Biochemist: The target is a DUF1659 domain-containing protein from Clostridium oceanicum: MAVAAHKNDSDIVLTLAAGLDKDGKEILRRKTISKINVNANDEDLFTIATEIEKVLMYEVREINRVDKSALIQEG

The starting antibody Fv, numbered sequentially along each chain, is: VH: QVQLQQPGAELVMPGASVKLSCKASGYTFTSIALHWVKQRPGEGLEWIGEIIPRLGLTNDNQKFKGKATLTVDKSSSTAYMQLSSLTSEDSAVYYCARGDPSLQPLLIMAYWGQGTSVTVSS VL: DIQMTQSPSSLSASLGGKVTITCKASQDIGILVAWYQHKPGKGPRLLIHYADTLAPGIPSRFSGSGSGRDYSFSISNLEPVDIATYYCLQDQDSDTFGAGTKLELK

Where does it sit?

Structural biologist: VH CDR-H2 covers target Ile33 and the helix bearing Ile52 and Val55, while CDR-H3 reaches Leu56 and Tyr58. VL lies along the strand from target Ile27 to Thr32. All structures and binding changes here are computed, not measured. Each mutant is compared with the baseline, the best design so far.

Biochemist: What about VH A33V and I52H? Ala33 has no stable contact, and VH Ile52 meets target Ile52.

Structural biologist: The mutant ranks worse. Val33 grazes target Leu56, His52 shifts to target Ile33 and Leu56, and VH Leu55 loses target Ile52. Polar histidine may suit this hydrophobic patch poorly.

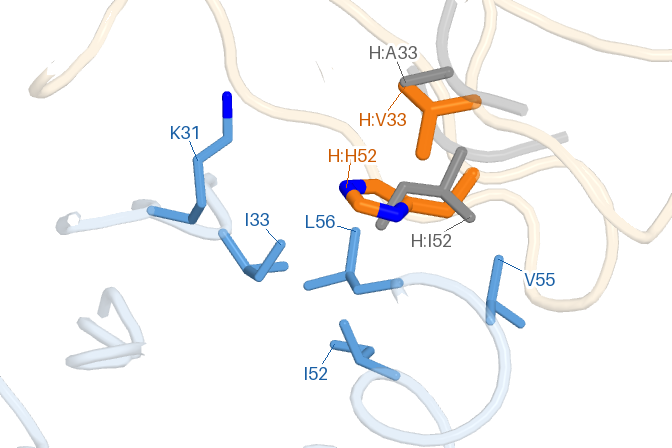
VH I52H and A33V near target Ile33, Ile52 and Leu56, with old side chains gray, new ones orange and target residues blue. The close-ups each come from a single predicted structure, whose polar contacts are dashed; the description keeps to bonds found in a majority of the models.

Biochemist: Take VH T58N and P105L with VL D91T and D93Y. Thr58 pairs backbones with target Ser34, Pro105 contacts target Ala18 and Tyr58, Asp91 salt-bridges target Arg29, and Asp93 contacts target Arg30 and Thr32.

Structural biologist: It ranks far worse, with no reliable placement. Removing the charge opposite Arg29 may contribute, but no substitution is isolated.

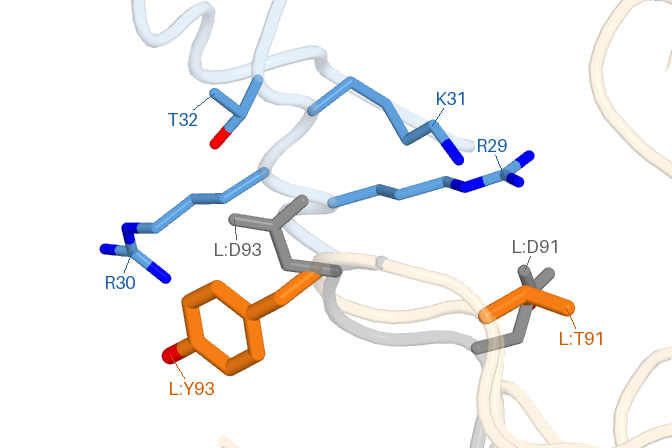
VL D93Y and D91T beside target Arg29, Arg30 and Thr32.

Biochemist: And VH L55A with L106V? Leu55 rests against target Glu51, Ile52 and Val55; Leu106 only brushes target Tyr58.

Structural biologist: The pair is predicted to be strongly deleterious, and the docking becomes uncertain. Alanine is probably too short to cover the helix.

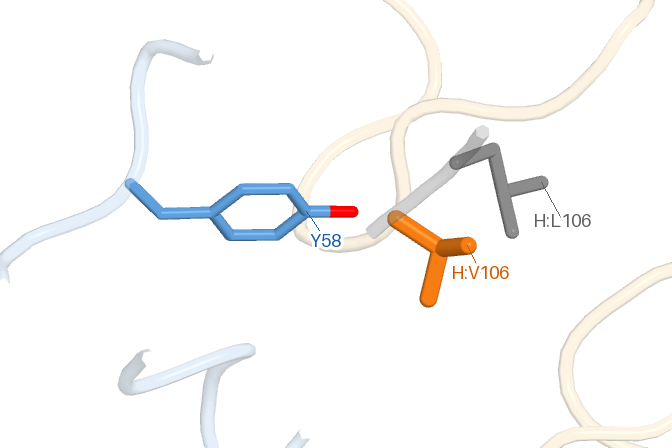
VH L106V beside target Tyr58.

Biochemist: Consider VH P105M and VL D52T. Pro105 touches target Ala18 and hydrogen-bonds through its backbone to target Tyr58; Asp52 salt-bridges target Lys22.

Structural biologist: Together they are predicted to be neutral, so the baseline stays. Met105 skims Tyr58, and Thr52 hydrogen-bonds to Lys22, perhaps replacing the charge pair adequately.

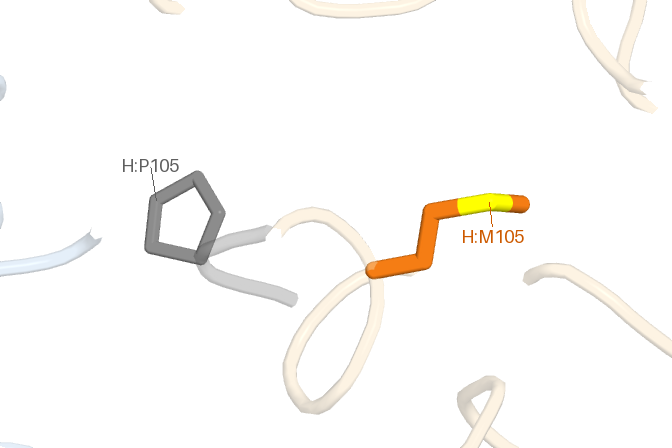
VH P105M, with the old binder overlaid on the new pose and no target residue near enough to draw.

Biochemist: What of VH R54Y, L57Q and L107K with VL D91N? Arg54 meets target Val55, Leu57 target Ile33 and Ile52, Leu107 target Leu56, and Asp91 target Arg29.

Structural biologist: This ranks far worse, and no dependable complex emerges. Adding lysine while removing an acid plausibly works against the target's basic strand.

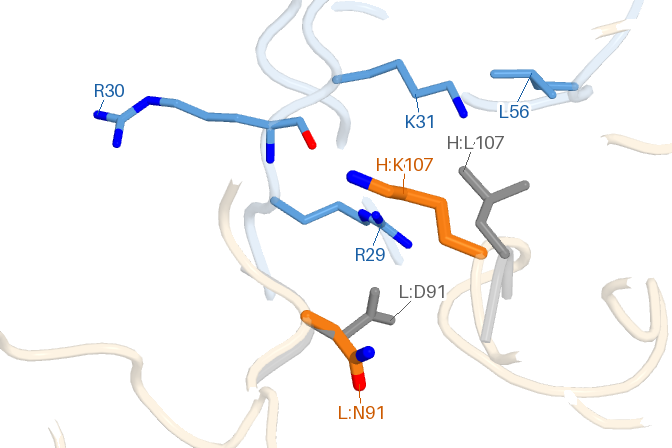
VH L107K and VL D91N, overlaid on the earlier pose near target Arg29, Lys31 and Leu56.

Biochemist: Suppose VH R54Y comes with VH T58I and VL Y50D and D91M. Besides the Val55, Ser34 and Arg29 contacts on the target, that involves Tyr50, which touches target Ile27 and hydrogen-bonds to the Ala18 backbone.

Structural biologist: The combination is predicted to be strongly deleterious. Tyr54 and Ile58 preserve their contacts, but Asp50 holds nothing steadily and Met91 hardly reaches Arg29, making the VL substitutions the likelier cause.

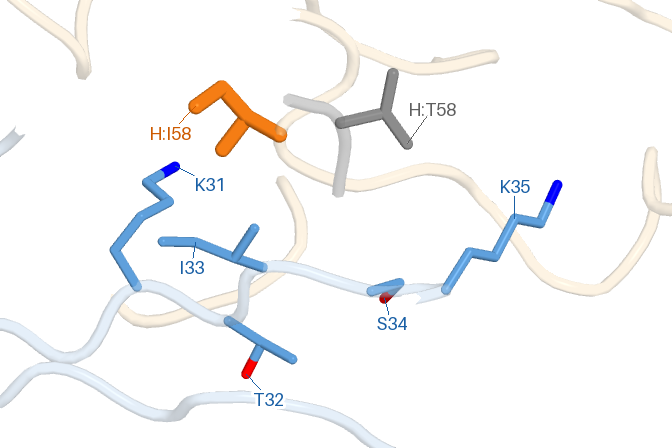
VH T58I beside target Ile33, Ser34 and Lys35.

Biochemist: How about VH L106D and VL A55V? Leu106 brushes target Tyr58, and Ala55 has no stable contact.

Structural biologist: This mutant ranks better, and both substitutions enter the baseline. Asp106 salt-bridges target Arg29, while VL Val55 stays uninvolved. The new charge pair probably outweighs the hydrogen bonds lost to target Tyr58 and Thr32.

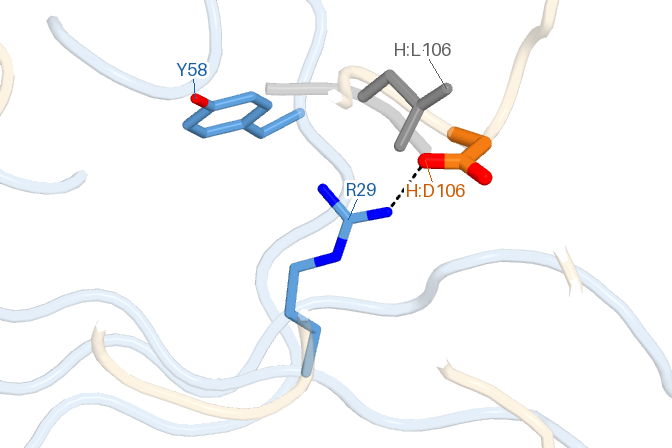
VH L106D with target Arg29 and Tyr58.

Biochemist: Now VH I52V, L57F and P105T with VL L32W. VH Ile52 contacts target Ile52 and Leu56, Leu57 meets target Ile33, Pro105 grazes target Ala17 to Gly19 and Arg29, and Leu32 lies against target Ile27 and Arg29.

Structural biologist: It ranks far worse, without a trustworthy pose. Bulky rings may not fit where the leucines sit.

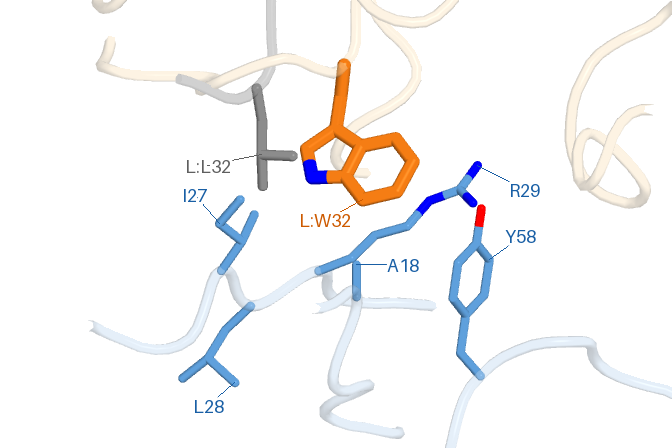
VL L32W near target Ile27, Leu28 and Arg29.

Biochemist: And VH T58V and N59I with VL Y50I and D93E? In order, the old residues contact target Ser34, Thr32, Ala18 and Arg30.

Structural biologist: These are predicted to be strongly deleterious. Glu93 keeps Arg30 and Ile59 moves to target Lys31, but Ile50 disengages, and VH Val58 and Asp60 lose Ser34. The strand pairing appears to come undone.

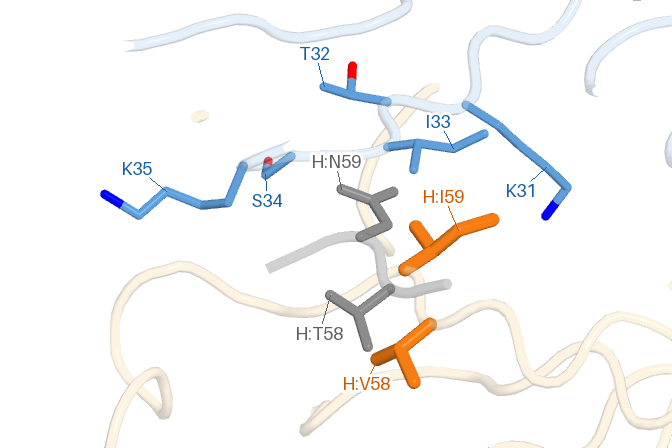
VH N59I and T58V along target Lys31 to Lys35.

Biochemist: What about VH S31G, E50G and L55I with VL L32A? Ser31 skims target Val55 and Leu56, Glu50 salt-bridges target Lys31, Leu55 meets target Ile52, and Leu32 covers target Ile27 and Arg29.

Structural biologist: The mutant ranks far worse and cannot be placed with confidence. Stripping away both an acid and hydrophobic bulk probably leaves too little support.

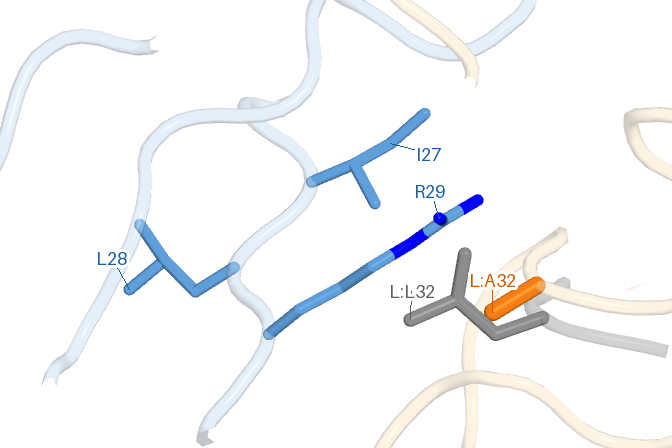
VL L32A beside target Ile27 and Arg29.

Biochemist: Take VH R54V and N59Y, where the old residues touch target Val55 and Thr32, respectively.

Structural biologist: That also ranks far worse. Val54 retains Val55 and Tyr59 spreads across target Lys31 to Ile33, yet VH Thr58 and Asp60 lose their hydrogen bonds to target Ser34. The ring may push the paired backbones apart.

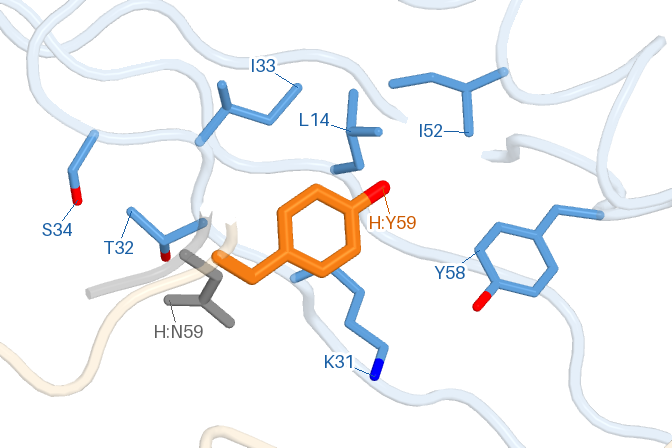
VH N59Y near target Lys31, Thr32, Ile33 and Ser34.

Biochemist: And VH L107N with VL L32R? Leu107 now leans on target Tyr58, and Leu32 on target Ile27 and Arg29.

Structural biologist: The pair is predicted to be deleterious. Asn107 only grazes Arg29, while Arg32 sits against it, and VL Asp91 loses its salt bridge there. Repulsion between the arginines is a likely cause.

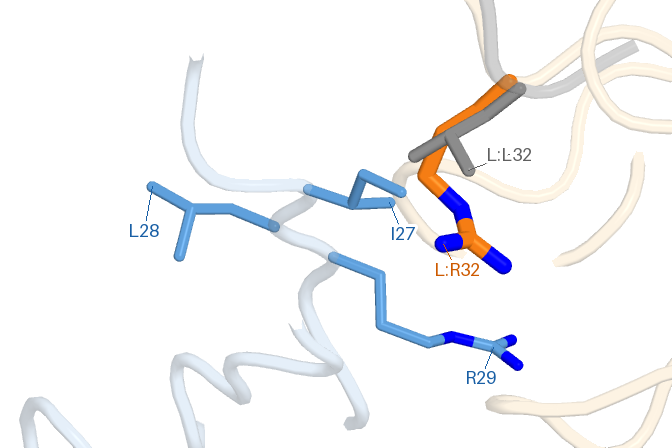
VL L32R beside target Ile27 and Arg29.

Biochemist: Consider VH L57R and VL I31L. Leu57 contacts target Ile33, and Ile31 contacts target Ile27.

Structural biologist: This ranks far worse, leaving the arrangement unresolved. Burying a charge among the target's isoleucines seems the greater liability.

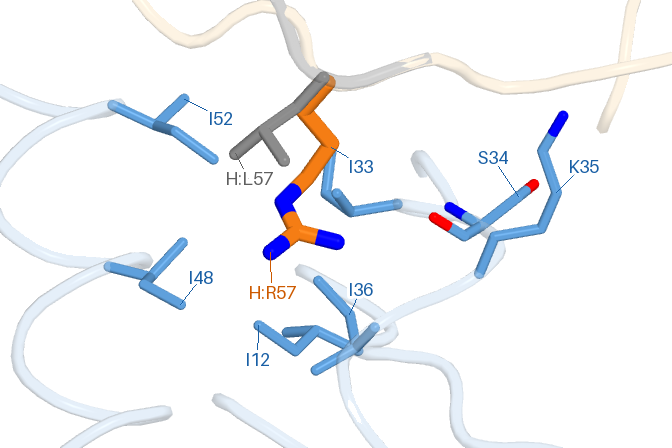
VH L57R, overlaid on the earlier pose near target Ile33, Ile36, Ile48 and Ile52.

Biochemist: What of VH T30N, I32F, L57I and D106E? Thr30 and Ile32 lightly touch the target helix around Leu56, Leu57 meets target Ile33, and Asp106 pairs with target Arg29.

Structural biologist: The set is predicted to be strongly deleterious. Asn30 and Phe32 make no lasting contact, Ile57 keeps Ile33, and Glu106 trades the salt bridge for a backbone hydrogen bond to target Tyr58. That trade may cost something, though the contacts hardly explain so large a drop.

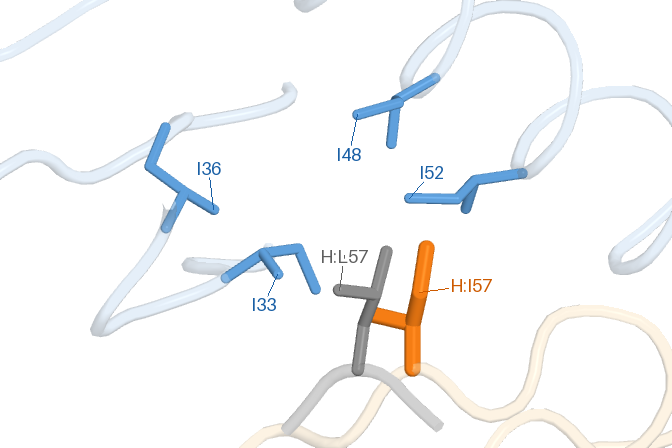
VH L57I among target Ile33, Ile36, Ile48 and Ile52.

Biochemist: How about VH P105N and L107D with VL Q92F and D93W? Pro105 skims the target around Ala18 and Arg29, Leu107 contacts target Tyr58, Gln92 pairs backbones with target Arg30, and Asp93 rests against that arginine.

Structural biologist: The mutant ranks better and becomes the baseline. Asn105 hydrogen-bonds to Arg29, and Asp107 salt-bridges target Lys31. Phe92 keeps the backbone pairing and covers target Leu28 to Arg30, while Trp93 lies against target Val13 and Arg30 and hydrogen-bonds to Thr32. Polar groups seem to satisfy the strand's charges while rings cover its nonpolar surface, but the credit is shared.

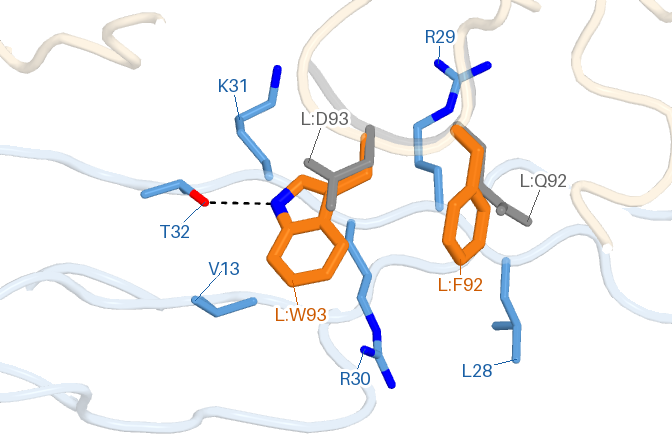
VL Q92F and D93W with target Val13 and Leu28 to Thr32.

Biochemist: And VH L55I with L57I? Here Leu55 contacts target Glu51, Ile52 and Val55, and Leu57 contacts target Ile33 and Ile52.

Structural biologist: It ranks worse. Ile55 keeps only target Ile52, and Ile57 only Ile33. Isoleucine branches nearer the backbone, which probably fits this surface less well.

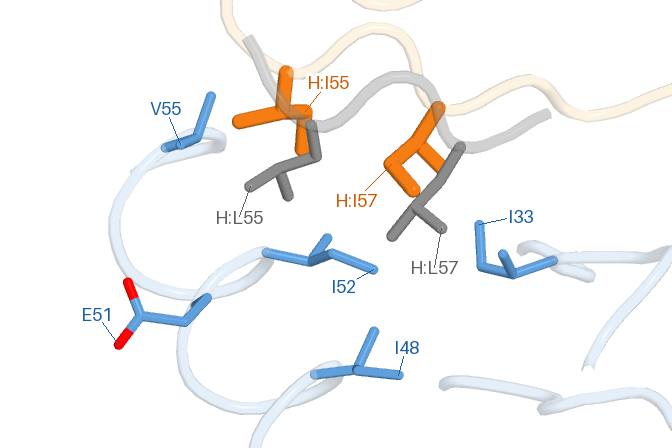
VH L57I and L55I near target Ile33, Glu51, Ile52 and Val55.

Biochemist: Suppose VH L55I, at that same helix contact, comes with VH D107G, where the aspartate pairs with target Lys31.

Structural biologist: This is predicted to be deleterious. Ile55 again holds only target Ile52, and Gly107 merely brushes target Arg29, Lys31 and Tyr58. Both the reduced packing and the missing salt bridge could matter.

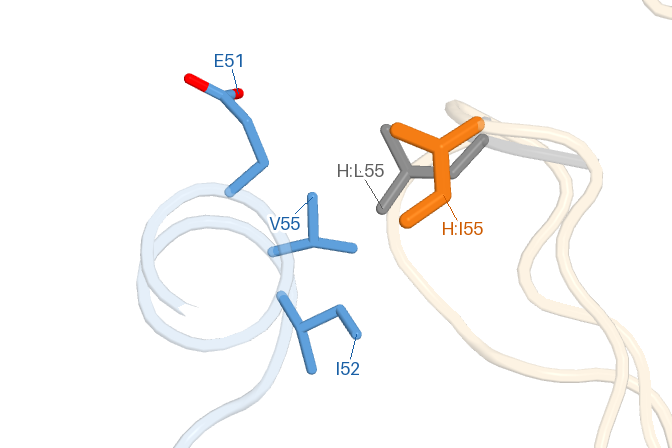
VH L55I beside target Glu51, Ile52 and Val55.

Biochemist: What about VH I32Y and D106S? In this baseline, Ile32 has no stable contact and Asp106 just skims target Leu56, Met57 and Tyr58.

Structural biologist: They are predicted to be beneficial, and both are kept. Tyr32 settles against Met57, Ser106 hydrogen-bonds to the Leu56 backbone, and VH Arg54 gains a salt bridge with target Glu51, although VH Asp60 releases target Ser34. Asp106 had already lost its charge partner, so a small hydroxyl may now fit better.

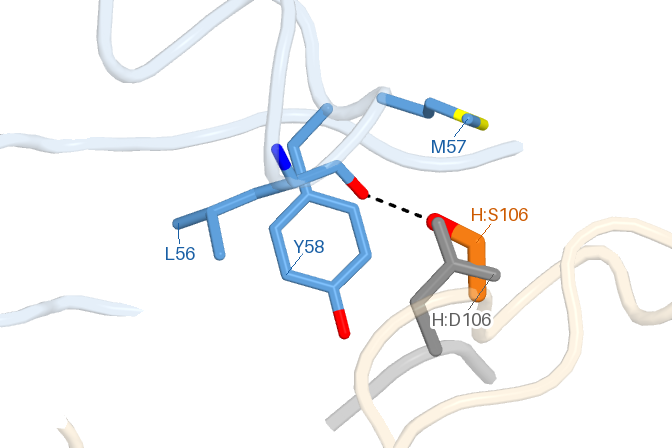
VH D106S with target Leu56, Met57 and Tyr58.

Biochemist: Which design is best overall?

Structural biologist: That one, which ranks far better than the start and has a confidently predicted interface. It carries VH I32Y, P105N, L106S and L107D, plus VL A55V, Q92F and D93W: VH: QVQLQQPGAELVMPGASVKLSCKASGYTFTSYALHWVKQRPGEGLEWIGEIIPRLGLTNDNQKFKGKATLTVDKSSSTAYMQLSSLTSEDSAVYYCARGDPSLQNSDIMAYWGQGTSVTVSS VL: DIQMTQSPSSLSASLGGKVTITCKASQDIGILVAWYQHKPGKGPRLLIHYADTLVPGIPSRFSGSGSGRDYSFSISNLEPVDIATYYCLQDFWSDTFGAGTKLELK

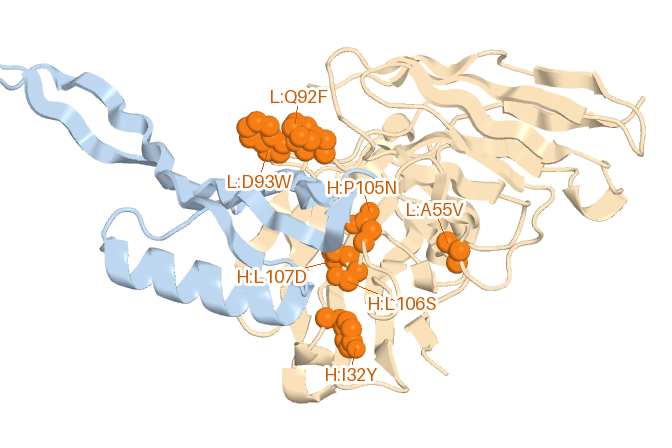
The final complex, with the target pale blue, the binder pale orange and side chains that differ from the start as orange spheres.

Biochemist: So what does this target want from a binder?

Structural biologist: The predictions favor hydrophobic cover for the target's helix and Ile33, supplied by VH Ile52, Leu55 and Leu57, with VH Tyr32 against target Met57. The basic strand suits acids and polar groups: VH Glu50 and Asp107 at target Lys31, and VH Asn105 at target Arg29. Small, polar VH Ser106 suits the helix end. VL Ile31, Leu32 and Tyr50 cover target Ile27, and aromatics fit at VL 92 and 93. Backbone pairing should persist between VH 58 and target Ser34, and between VL 92 and target Arg30.

The predictions argue against extra positive charge near target Arg29 and Lys31, replacing VH Leu55 or Leu57, bulky hydrophobic residues at VH 59, and removing VL Tyr50 or Asp91. Every mutant combines substitutions, so these preferences for individual positions remain inferences.